# Exploring an antibody interface with glutaredoxin 1

The target is glutaredoxin 1 from Rickettsia prowazekii.

Target sequence: MNKSILHTIIIYTLASCPYCIKAKALLDKKNVIYEEIEVSNLTQEEKEKFIKKSGGKSTVPQIFIDNMHVGGCDDLFNLEKEGRLDKLLEHQPKN

Starting antibody Fv, with heavy (HC) and light (LC) chains each numbered sequentially: VH: QVQLVQSGAEVKKPGASVKVSCKAFGYTFTDGFIHWVRQAPGQGLEWVGWIYPYSGKTNYAQKFQGRVTMTRDTSISTAYMELSRLRSDDTAVYYCARIDFFLEFYLIWGQGTMVTVSS VL: DIQMTQSPSSVSASVGDRVTIACRASESIEDMLNWYQQRPGKAPQLLIYAATTLESGVPSRFSGSGSGTDFTLTINSLQPEDFATYYCQQGHSFPFTFGGGTKLEIK

Here is the predicted structure of the unmutated complex.
């Protein structure tokens, strides 16, 4: 199968986390498709990989666009405020 | 001027339902969250849940799960909270409140709607 | 759920007094603590967010401090319009929870 247009958004979350809800709400407003990973469901090994991918951060949310670590909720919203988020999302599948 | 205007007071019997409306003015209704909080007479504040008007997604406090339904009509910038199977301890002022997309997690409140449940 | 304990439940004070209200969270909420003022028959109004930041238009006699679990609202030089009930609220985790309130009464 050809993978030439694989574009992904992954967000690591907890259900009780308001910043996670805020970050997802922004992505929903952009009408993009994303994969949500609930960190409370991760094994110890998976948590270690998550932290390594997140630059040593164990907090949520953590957002990845095309495997690039964007950061947390504040980082995502800063991109939006700066007018740069739409460019990062331009190749994503839409709802 | 950002403003939330709620529907008028309601008197209901136990077992009935009530639907309170909350109309938003002075901002883009889909840019933020509408929260519902209640206050029984002489008591403190209790969070009921939120709705995100853009998508219609909701989150309810466990205490209200199964009895509360939050909806919205974006064409008239109005959110709704319906509470069913009313009991006397549901007597309270019901507030809608907003959280803006770009601000910290704090509430900007409507004027409140008194719901009285009595036999 | 994060429990918010507010003290005292009421306080009597005179115009010009300094009043301090405490709010304690059952677990760390970082700086995600808001303070609201509620006058009789009115909706709550935001005073302070993020523990220490005054909302636009709030007089500088109000100040907030604290982080983690212990927070304080201070009102310097009370004015007649400050006699109201004050609530803290955590915004760290759903469900959002409130302190029990502090009723500030004129002496």
């Amino acid at each position: 199968m050809n993978k030439s247009i694989l574009h992904t958004i992954i967000i690591y979350t907890l259900a009780s986390c308001p910043y996670c809800i805020k970050a997802k709400a922004l992505l929903d407003k952009k009408n993009v498709i994303y994969e949500e990973i609930e960190v409370s469901n991760l094994t110890q090994e998976e948590k270690e990989k998550f932290i390594k991918k997140s630059g040593g951060k164990s907090t949520v949310p953590q957002i990845f666009i095309d495997n690039m670590h964007v950061g947390g909720c504040d980082d995502l919203f800063n991109l939006e405020k700066e007018g740069r988020l739409d460019k990062l999302l331009e190749h994503q599948p839409k709802n | 001027q950002v403003q939330l205007v709620q529907s008028g007071a309601e008197v209901k019997k136990p077992g009935a339902s009530v639907k309170v409306s909350c109309k938003a003015f002075g901002y883009t209704f889909t840019d933020g969250f509408i929260h519902w909080v209640r206050q029984a007479p002489g008591q403190g504040l209790e969070w009921v849940g939120w709705i995100y008007p853009y998508s219609g997604k909701t989150n309810y406090a466990q205490k209200f799960q199964g009895r509360v339904t939050m909806t919205r009509d974006t064409s008239i910038s109005t959110a709704y909270m319906e509470l069913s199977r009313l009991r006397s301890d549901d007597t309270a002022v019901y507030y809608c409140a907003r959280i803006d997309f770009f601000l910290e997690f704090y509430l900007i409140w409507g004027q409140g709607t008194m719901v009285t449940v009595s036999s | 759920d994060i429990q918010m304990t507010q003290s005292p439940s009421s306080v009597s004070a005179s115009v010009g007094d300094r009043v301090t209200i405490a709010c304690r969270a059952s677990e760390s909420i970082e700086d995600m603590l808001n303070w609201y003022q509620q006058r009789p028959g009115k909706a709550p109004q935001l005073l302070i967010y993020a523990a220490t930041t005054l909302e636009s238009g709030v007089p500088s006699r109000f100040s907030g401090s604290g982080s983690g679990t212990d927070f304080t609202l201070t009102i310097n030089s009370l004015q007649p319009e400050d006699f109201a009930t004050y609530y803290c609220q955590q915004g760290h985790s759903f469900p959002f929870t409130f302190g029990g309130g502090t009723k500030l009464e004129i002496k």

All structures and binding effects here are computed, and only experiments could confirm them.

## 1. HC D31Q

HC D31, in CDR-H1, forms a salt bridge with target K29. How does HC D31Q look for binding? Very poor; predicted binding deteriorates sharply.

The candidate has no reliable pose, so its contacts cannot be interpreted. Glutamine is neutral, which suggests that the charge pairing matters. The starting antibody remains the working design.

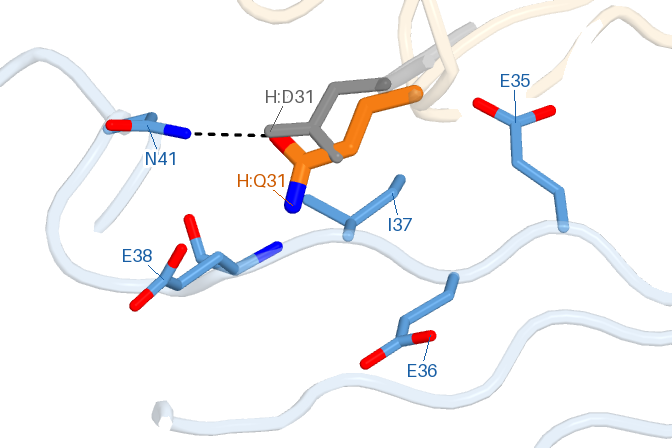
HC D31Q with the binders superimposed, showing the old side chain in gray, the new one in orange, and target E35, E36, I37, E38 and N41 in blue. Here and below, any dashes link polar atoms that lie close in one sampled model; a bond that most other predictions lack is treated as absent in the text.

## 2. LC M32D

LC M32, in CDR-L1, rests against target Y19. Is LC M32D harmful or helpful? Probably harmful to predicted binding, so methionine stays.

Aspartate trades that packing for a hydrogen bond to target Y19. Three hydrogen bonds appear elsewhere, while CDR-H3 loses contacts with target K22 and K81. The gains may not repay the cost of putting a charge against an aromatic ring.

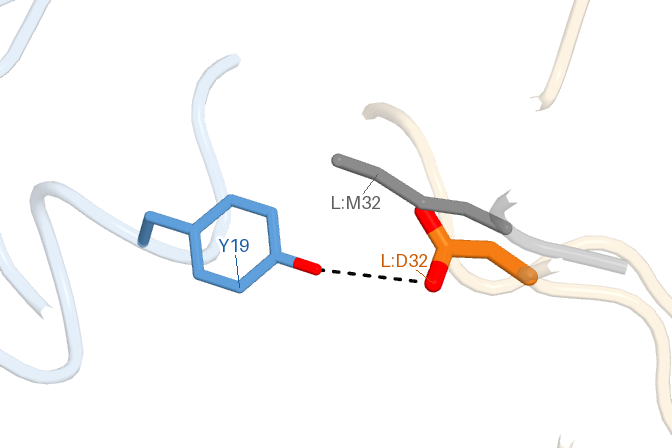
LC M32D beside target Y19.

## 3. LC F94L

LC F94, in CDR-L3, touches target P18 and I21, and its backbone hydrogen-bonds to that of target S16. What happens to binding in the LC F94L variant? It is expected to stay put, and the change is set aside.

Leucine keeps the backbone bond and the contact with target I21, but leans on target S16 instead of P18. One nonpolar contact seems to offset the other.

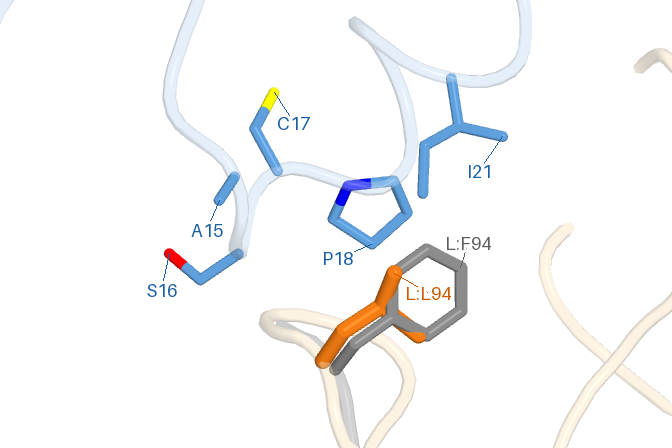
LC F94L with target A15, S16, C17, P18 and I21.

## 4. HC Y54H

HC Y54, in CDR-H2, lies against target D28 and K29 and hydrogen-bonds to target N31. How does HC Y54H look for binding? Unremarkable, with predicted binding about unchanged.

Histidine preserves these contacts and adds a hydrogen bond to the backbone of target D28. One polar ring apparently substitutes for another without a net gain, and tyrosine stays.

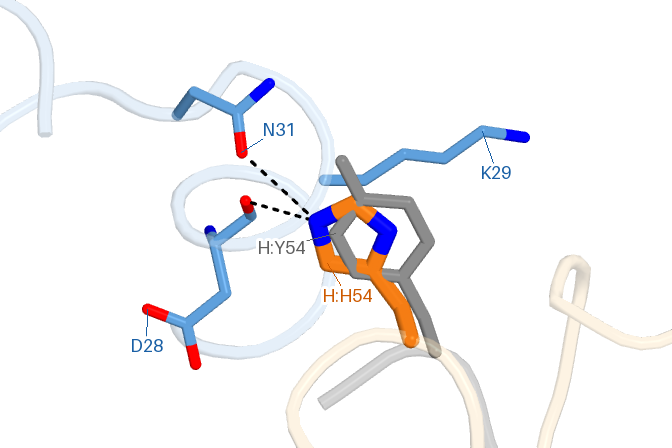
HC Y54H with target D28, K29 and N31.

## 5. HC F105L

HC F105, in CDR-H3, sits against target P18, Y19 and K22. Is HC F105L harmful or helpful? Very harmful, according to the prediction.

No dependable binding arrangement emerges, and the change is dropped. Leucine is also hydrophobic, so the size or flat shape of the ring may be what counts.

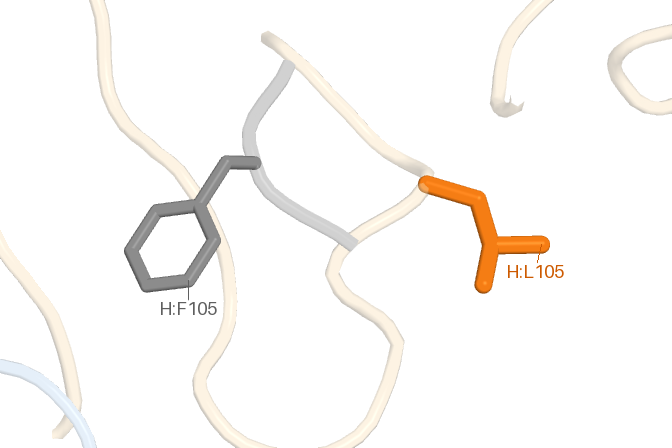
HC F105L with the binders superimposed and no target residue near enough to show.

## 6. HC F101V

HC F101, in CDR-H3, contacts target A25, L26, K29 and F77, while its backbone hydrogen-bonds to target K22. What happens to binding in the HC F101V variant? It is predicted to fall steeply, so valine is rejected.

This candidate cannot be placed on the target with confidence. Valine is short and branches next to the backbone, so it may fail to reach this largely nonpolar helical patch.

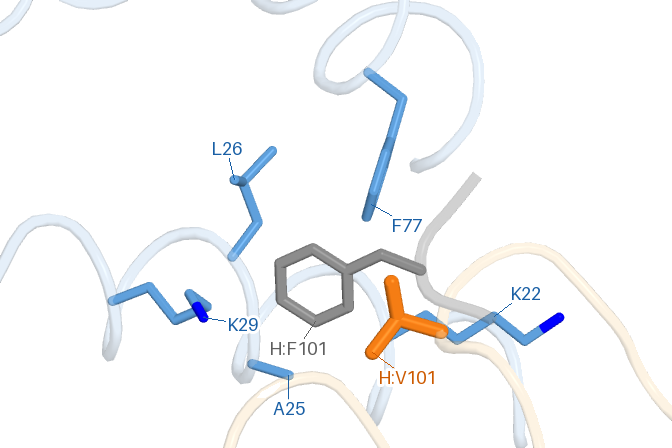
HC F101V with target K22, A25, L26, K29 and F77.

## 7. LC F94Y

LC F94 still meets target P18 and I21 and shares a backbone hydrogen bond with target S16. How does LC F94Y look for binding? Promising: predicted binding improves, and the change enters the working design.

Tyrosine retains those contacts and also presses against target S16. No new hydrogen bond appears, so the benefit plausibly comes from covering more surface.

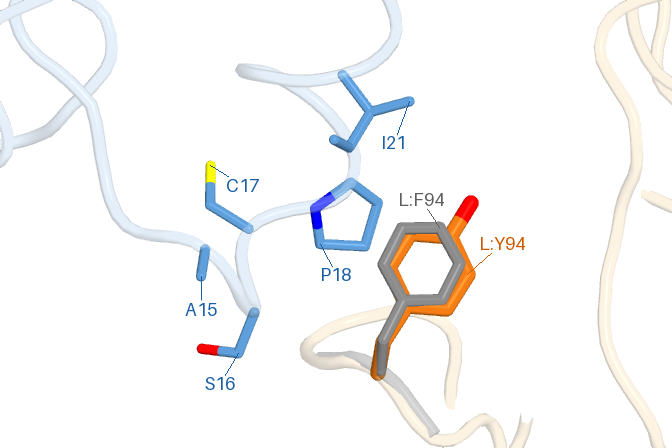
LC F94Y with target A15, S16, C17, P18 and I21.

## 8. LC H92Y

LC H92, in CDR-L3, only grazes target S16 and P18. Is LC H92Y harmful or helpful? Neither, apparently: modelled binding is about the same, and histidine stays.

Tyrosine just brushes target P18. Elsewhere, HC K57 gains a hydrogen bond to target Y34, and HC E104 no longer lies near the like charge of target D74. Neither shift brings an evident benefit, and the ring may be too peripheral to add useful packing.

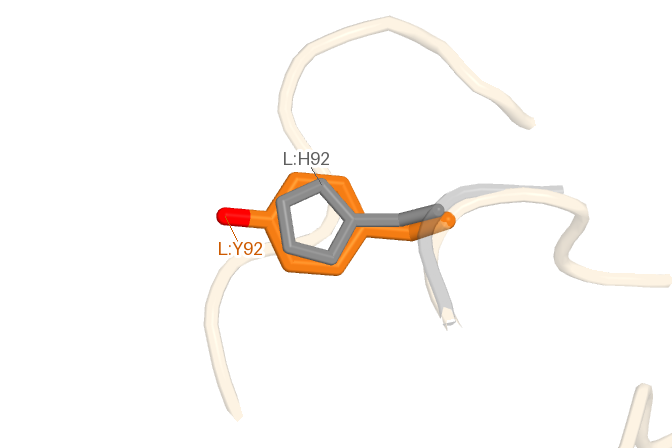
LC H92Y, with no target residue near enough to show.

## 9. HC L103T

HC L103, in CDR-H3, makes only glancing contact with target K22. What happens to binding in the HC L103T variant? Predicted binding holds steady, leaving the working design as it is.

Threonine makes no lasting contact with the target. Leucine probably contributes little directly, so a smaller polar residue is tolerated.

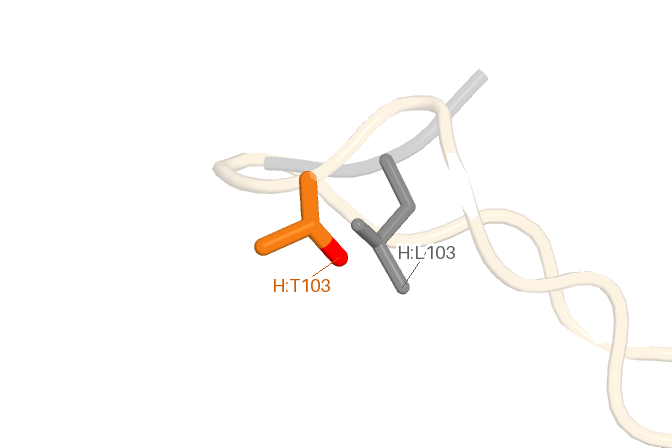
HC L103T, with no target residue within drawing range.

## 10. HC F101L

In the working design, HC F101 touches target A25, K29 and F77, with a backbone hydrogen bond to target K22. How does HC F101L look for binding? Promising: computed binding strengthens, and the change is carried forward.

Leucine nestles against target A25, L26 and F77, giving up the hydrogen bond and the target K29 contact. It reaches farther than valine and is less bulky than phenylalanine, which may suit this hydrophobic patch.

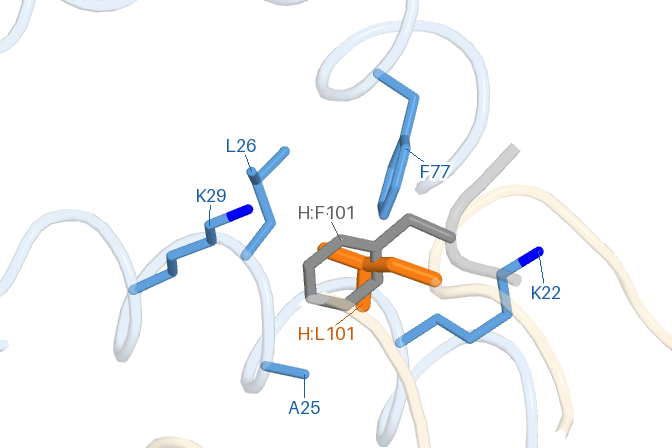
HC F101L with target K22, A25, L26, K29 and F77.

## 11. HC Y54W

HC Y54 now lies on target D28 and K29, hydrogen-bonding to the latter's backbone and to target N31. Is HC Y54W harmful or helpful? Slightly helpful in the prediction, so it joins the working design.

Tryptophan keeps the packing and exchanges both hydrogen bonds for one to the backbone of target D28. Histidine makes that bond without benefit, so the broader ring is the likelier source of the small gain.

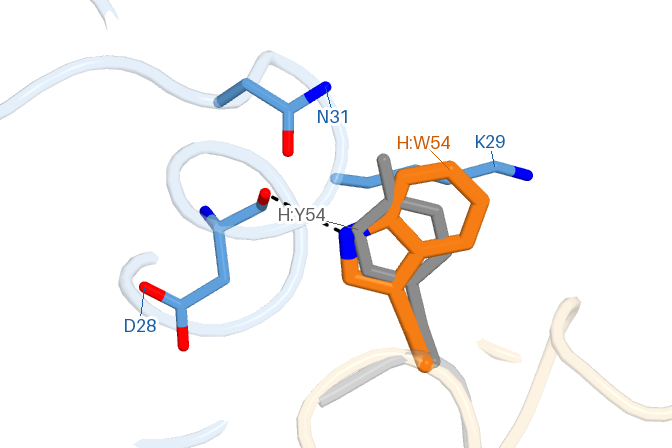
HC Y54W with target D28, K29 and N31.

## 12. HC L101Q

HC L101 now rests mainly on target F77. What happens to binding in the HC L101Q variant? It is expected to drop a long way, so leucine stays.

Glutamine leaves target F77 for K29, and HC E104 comes close to the like-charged target D74. A polar amide probably makes a poor partner for the nonpolar surface that leucine covers.

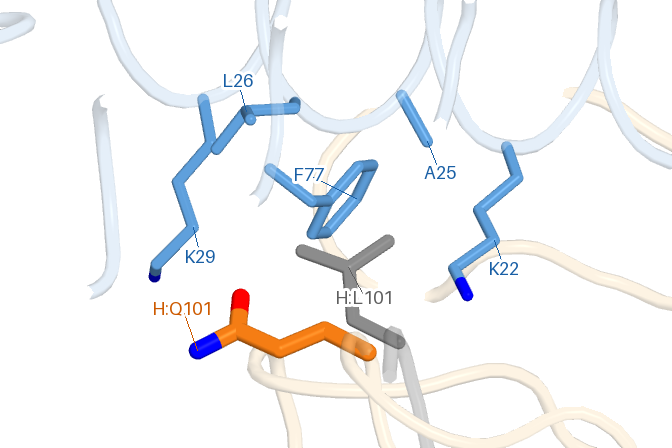
HC L101Q with target K22, A25, L26, K29 and F77.

## 13. LC Y94L

LC Y94 spans target S16, P18 and I21, with a backbone hydrogen bond to the first. How does LC Y94L look for binding? Poor; modelled binding deteriorates, and tyrosine is retained.

Leucine keeps the other contacts but misses target P18. This agrees with candidates 3 and 7: leucine and phenylalanine each cover part of the patch, while tyrosine seems to profit from spanning it.

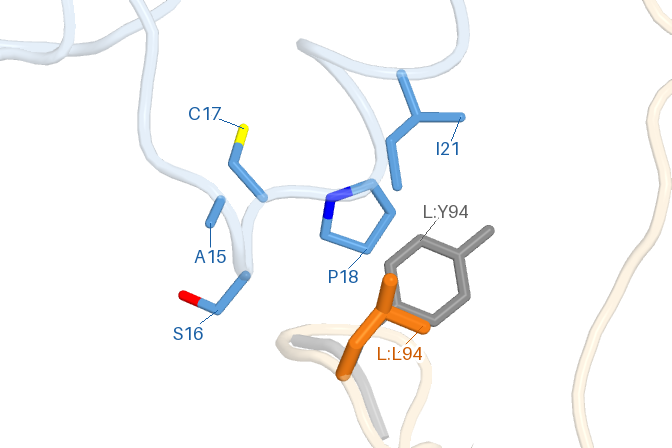
LC Y94L with target A15, S16, C17, P18 and I21.

## 14. LC H92V

LC H92 still skims target S16 and P18. Is LC H92V harmful or helpful? Harmful, by the computed estimate, and it is not adopted.

Valine makes the same faint contacts, so these do not explain the loss. The effect may be indirect, since HC W54 loses its packing against target D28 and HC K57 its hydrogen bond to target Y34.

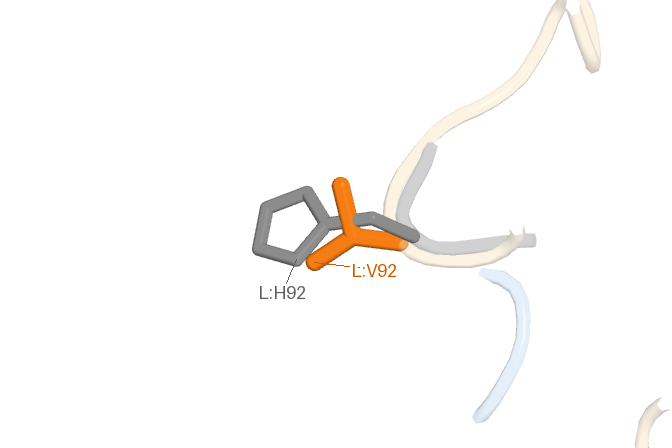
LC H92V, with no target residue near enough to show.

## 15. HC F102S

HC F102, in CDR-H3, leans on target F77 and K81. What happens to binding in the HC F102S variant? Predicted binding goes down, so phenylalanine stays.

Serine still touches target F77 but loses K81. New backbone hydrogen bonds from HC S102 and HC L103 to target K22 apparently cannot replace the ring's broad packing.

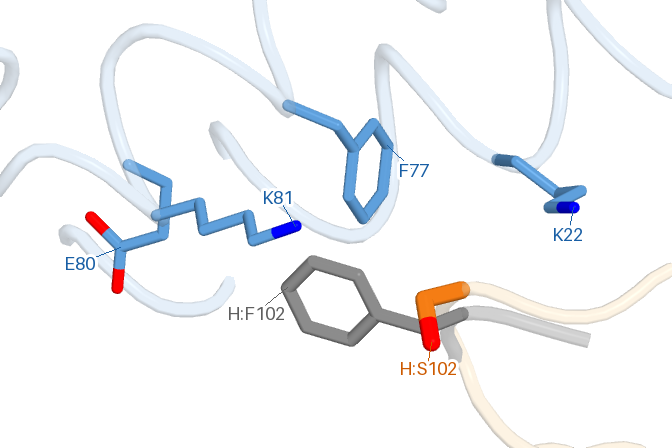
HC F102S with target K22, F77, E80 and K81.

## 16. HC L103W

HC L103 scarcely reaches target K22. How does HC L103W look for binding? Poor; predicted binding weakens, and leucine is kept.

Tryptophan makes the same marginal contact, while HC F102 loses its packing with target K81 and HC E104 with target Y19. Since threonine is tolerated, the added bulk may be disturbing the loop.

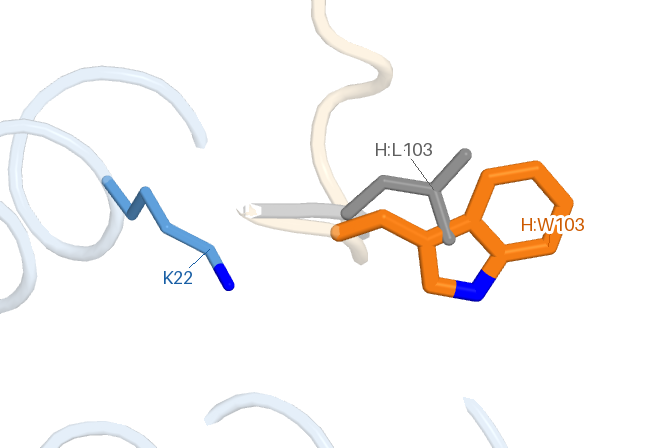
HC L103W beside target K22.

## The resulting design and what the target wants

The best design combines HC Y54W/F101L with LC F94Y. It is predicted to bind far better than the starting antibody, through a confidently modelled interface.

Final sequence: VH: QVQLVQSGAEVKKPGASVKVSCKAFGYTFTDGFIHWVRQAPGQGLEWVGWIYPWSGKTNYAQKFQGRVTMTRDTSISTAYMELSRLRSDDTAVYYCARIDLFLEFYLIWGQGTMVTVSS VL: DIQMTQSPSSVSASVGDRVTIACRASESIEDMLNWYQQRPGKAPQLLIYAATTLESGVPSRFSGSGSGTDFTLTINSLQPEDFATYYCQQGHSYPFTFGGGTKLEIK

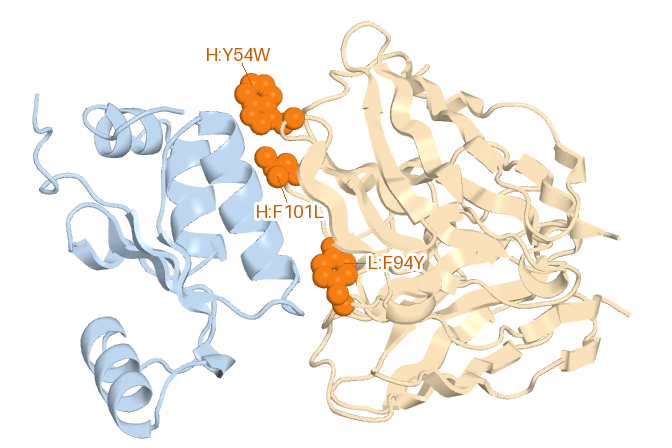
The whole final complex, with the target in pale blue, the binder in pale orange, and HC Y54W/F101L and LC F94Y as orange spheres.

The predictions favor well-fitted hydrophobic side chains against target F77: leucine at HC 101 and phenylalanine at HC 102. They prefer tyrosine at LC 94, across target S16, P18 and I21, and mildly prefer tryptophan at HC 54, over target D28 and K29. They also favor keeping the negative charge of HC D31 opposite target K29, and the ring of HC F105, although that ring is not among the final design's main contacts.

The changes to avoid, on these predictions, are a short branched or polar residue at HC 101, ring loss at HC 102 or HC 105, a neutral amide at HC 31, and probably an acid at LC 32. Even marginal positions have limits, with tryptophan at HC 103 and valine at LC 92 both disfavored. Overall, the predictions reward a matching shape more reliably than extra hydrogen bonds.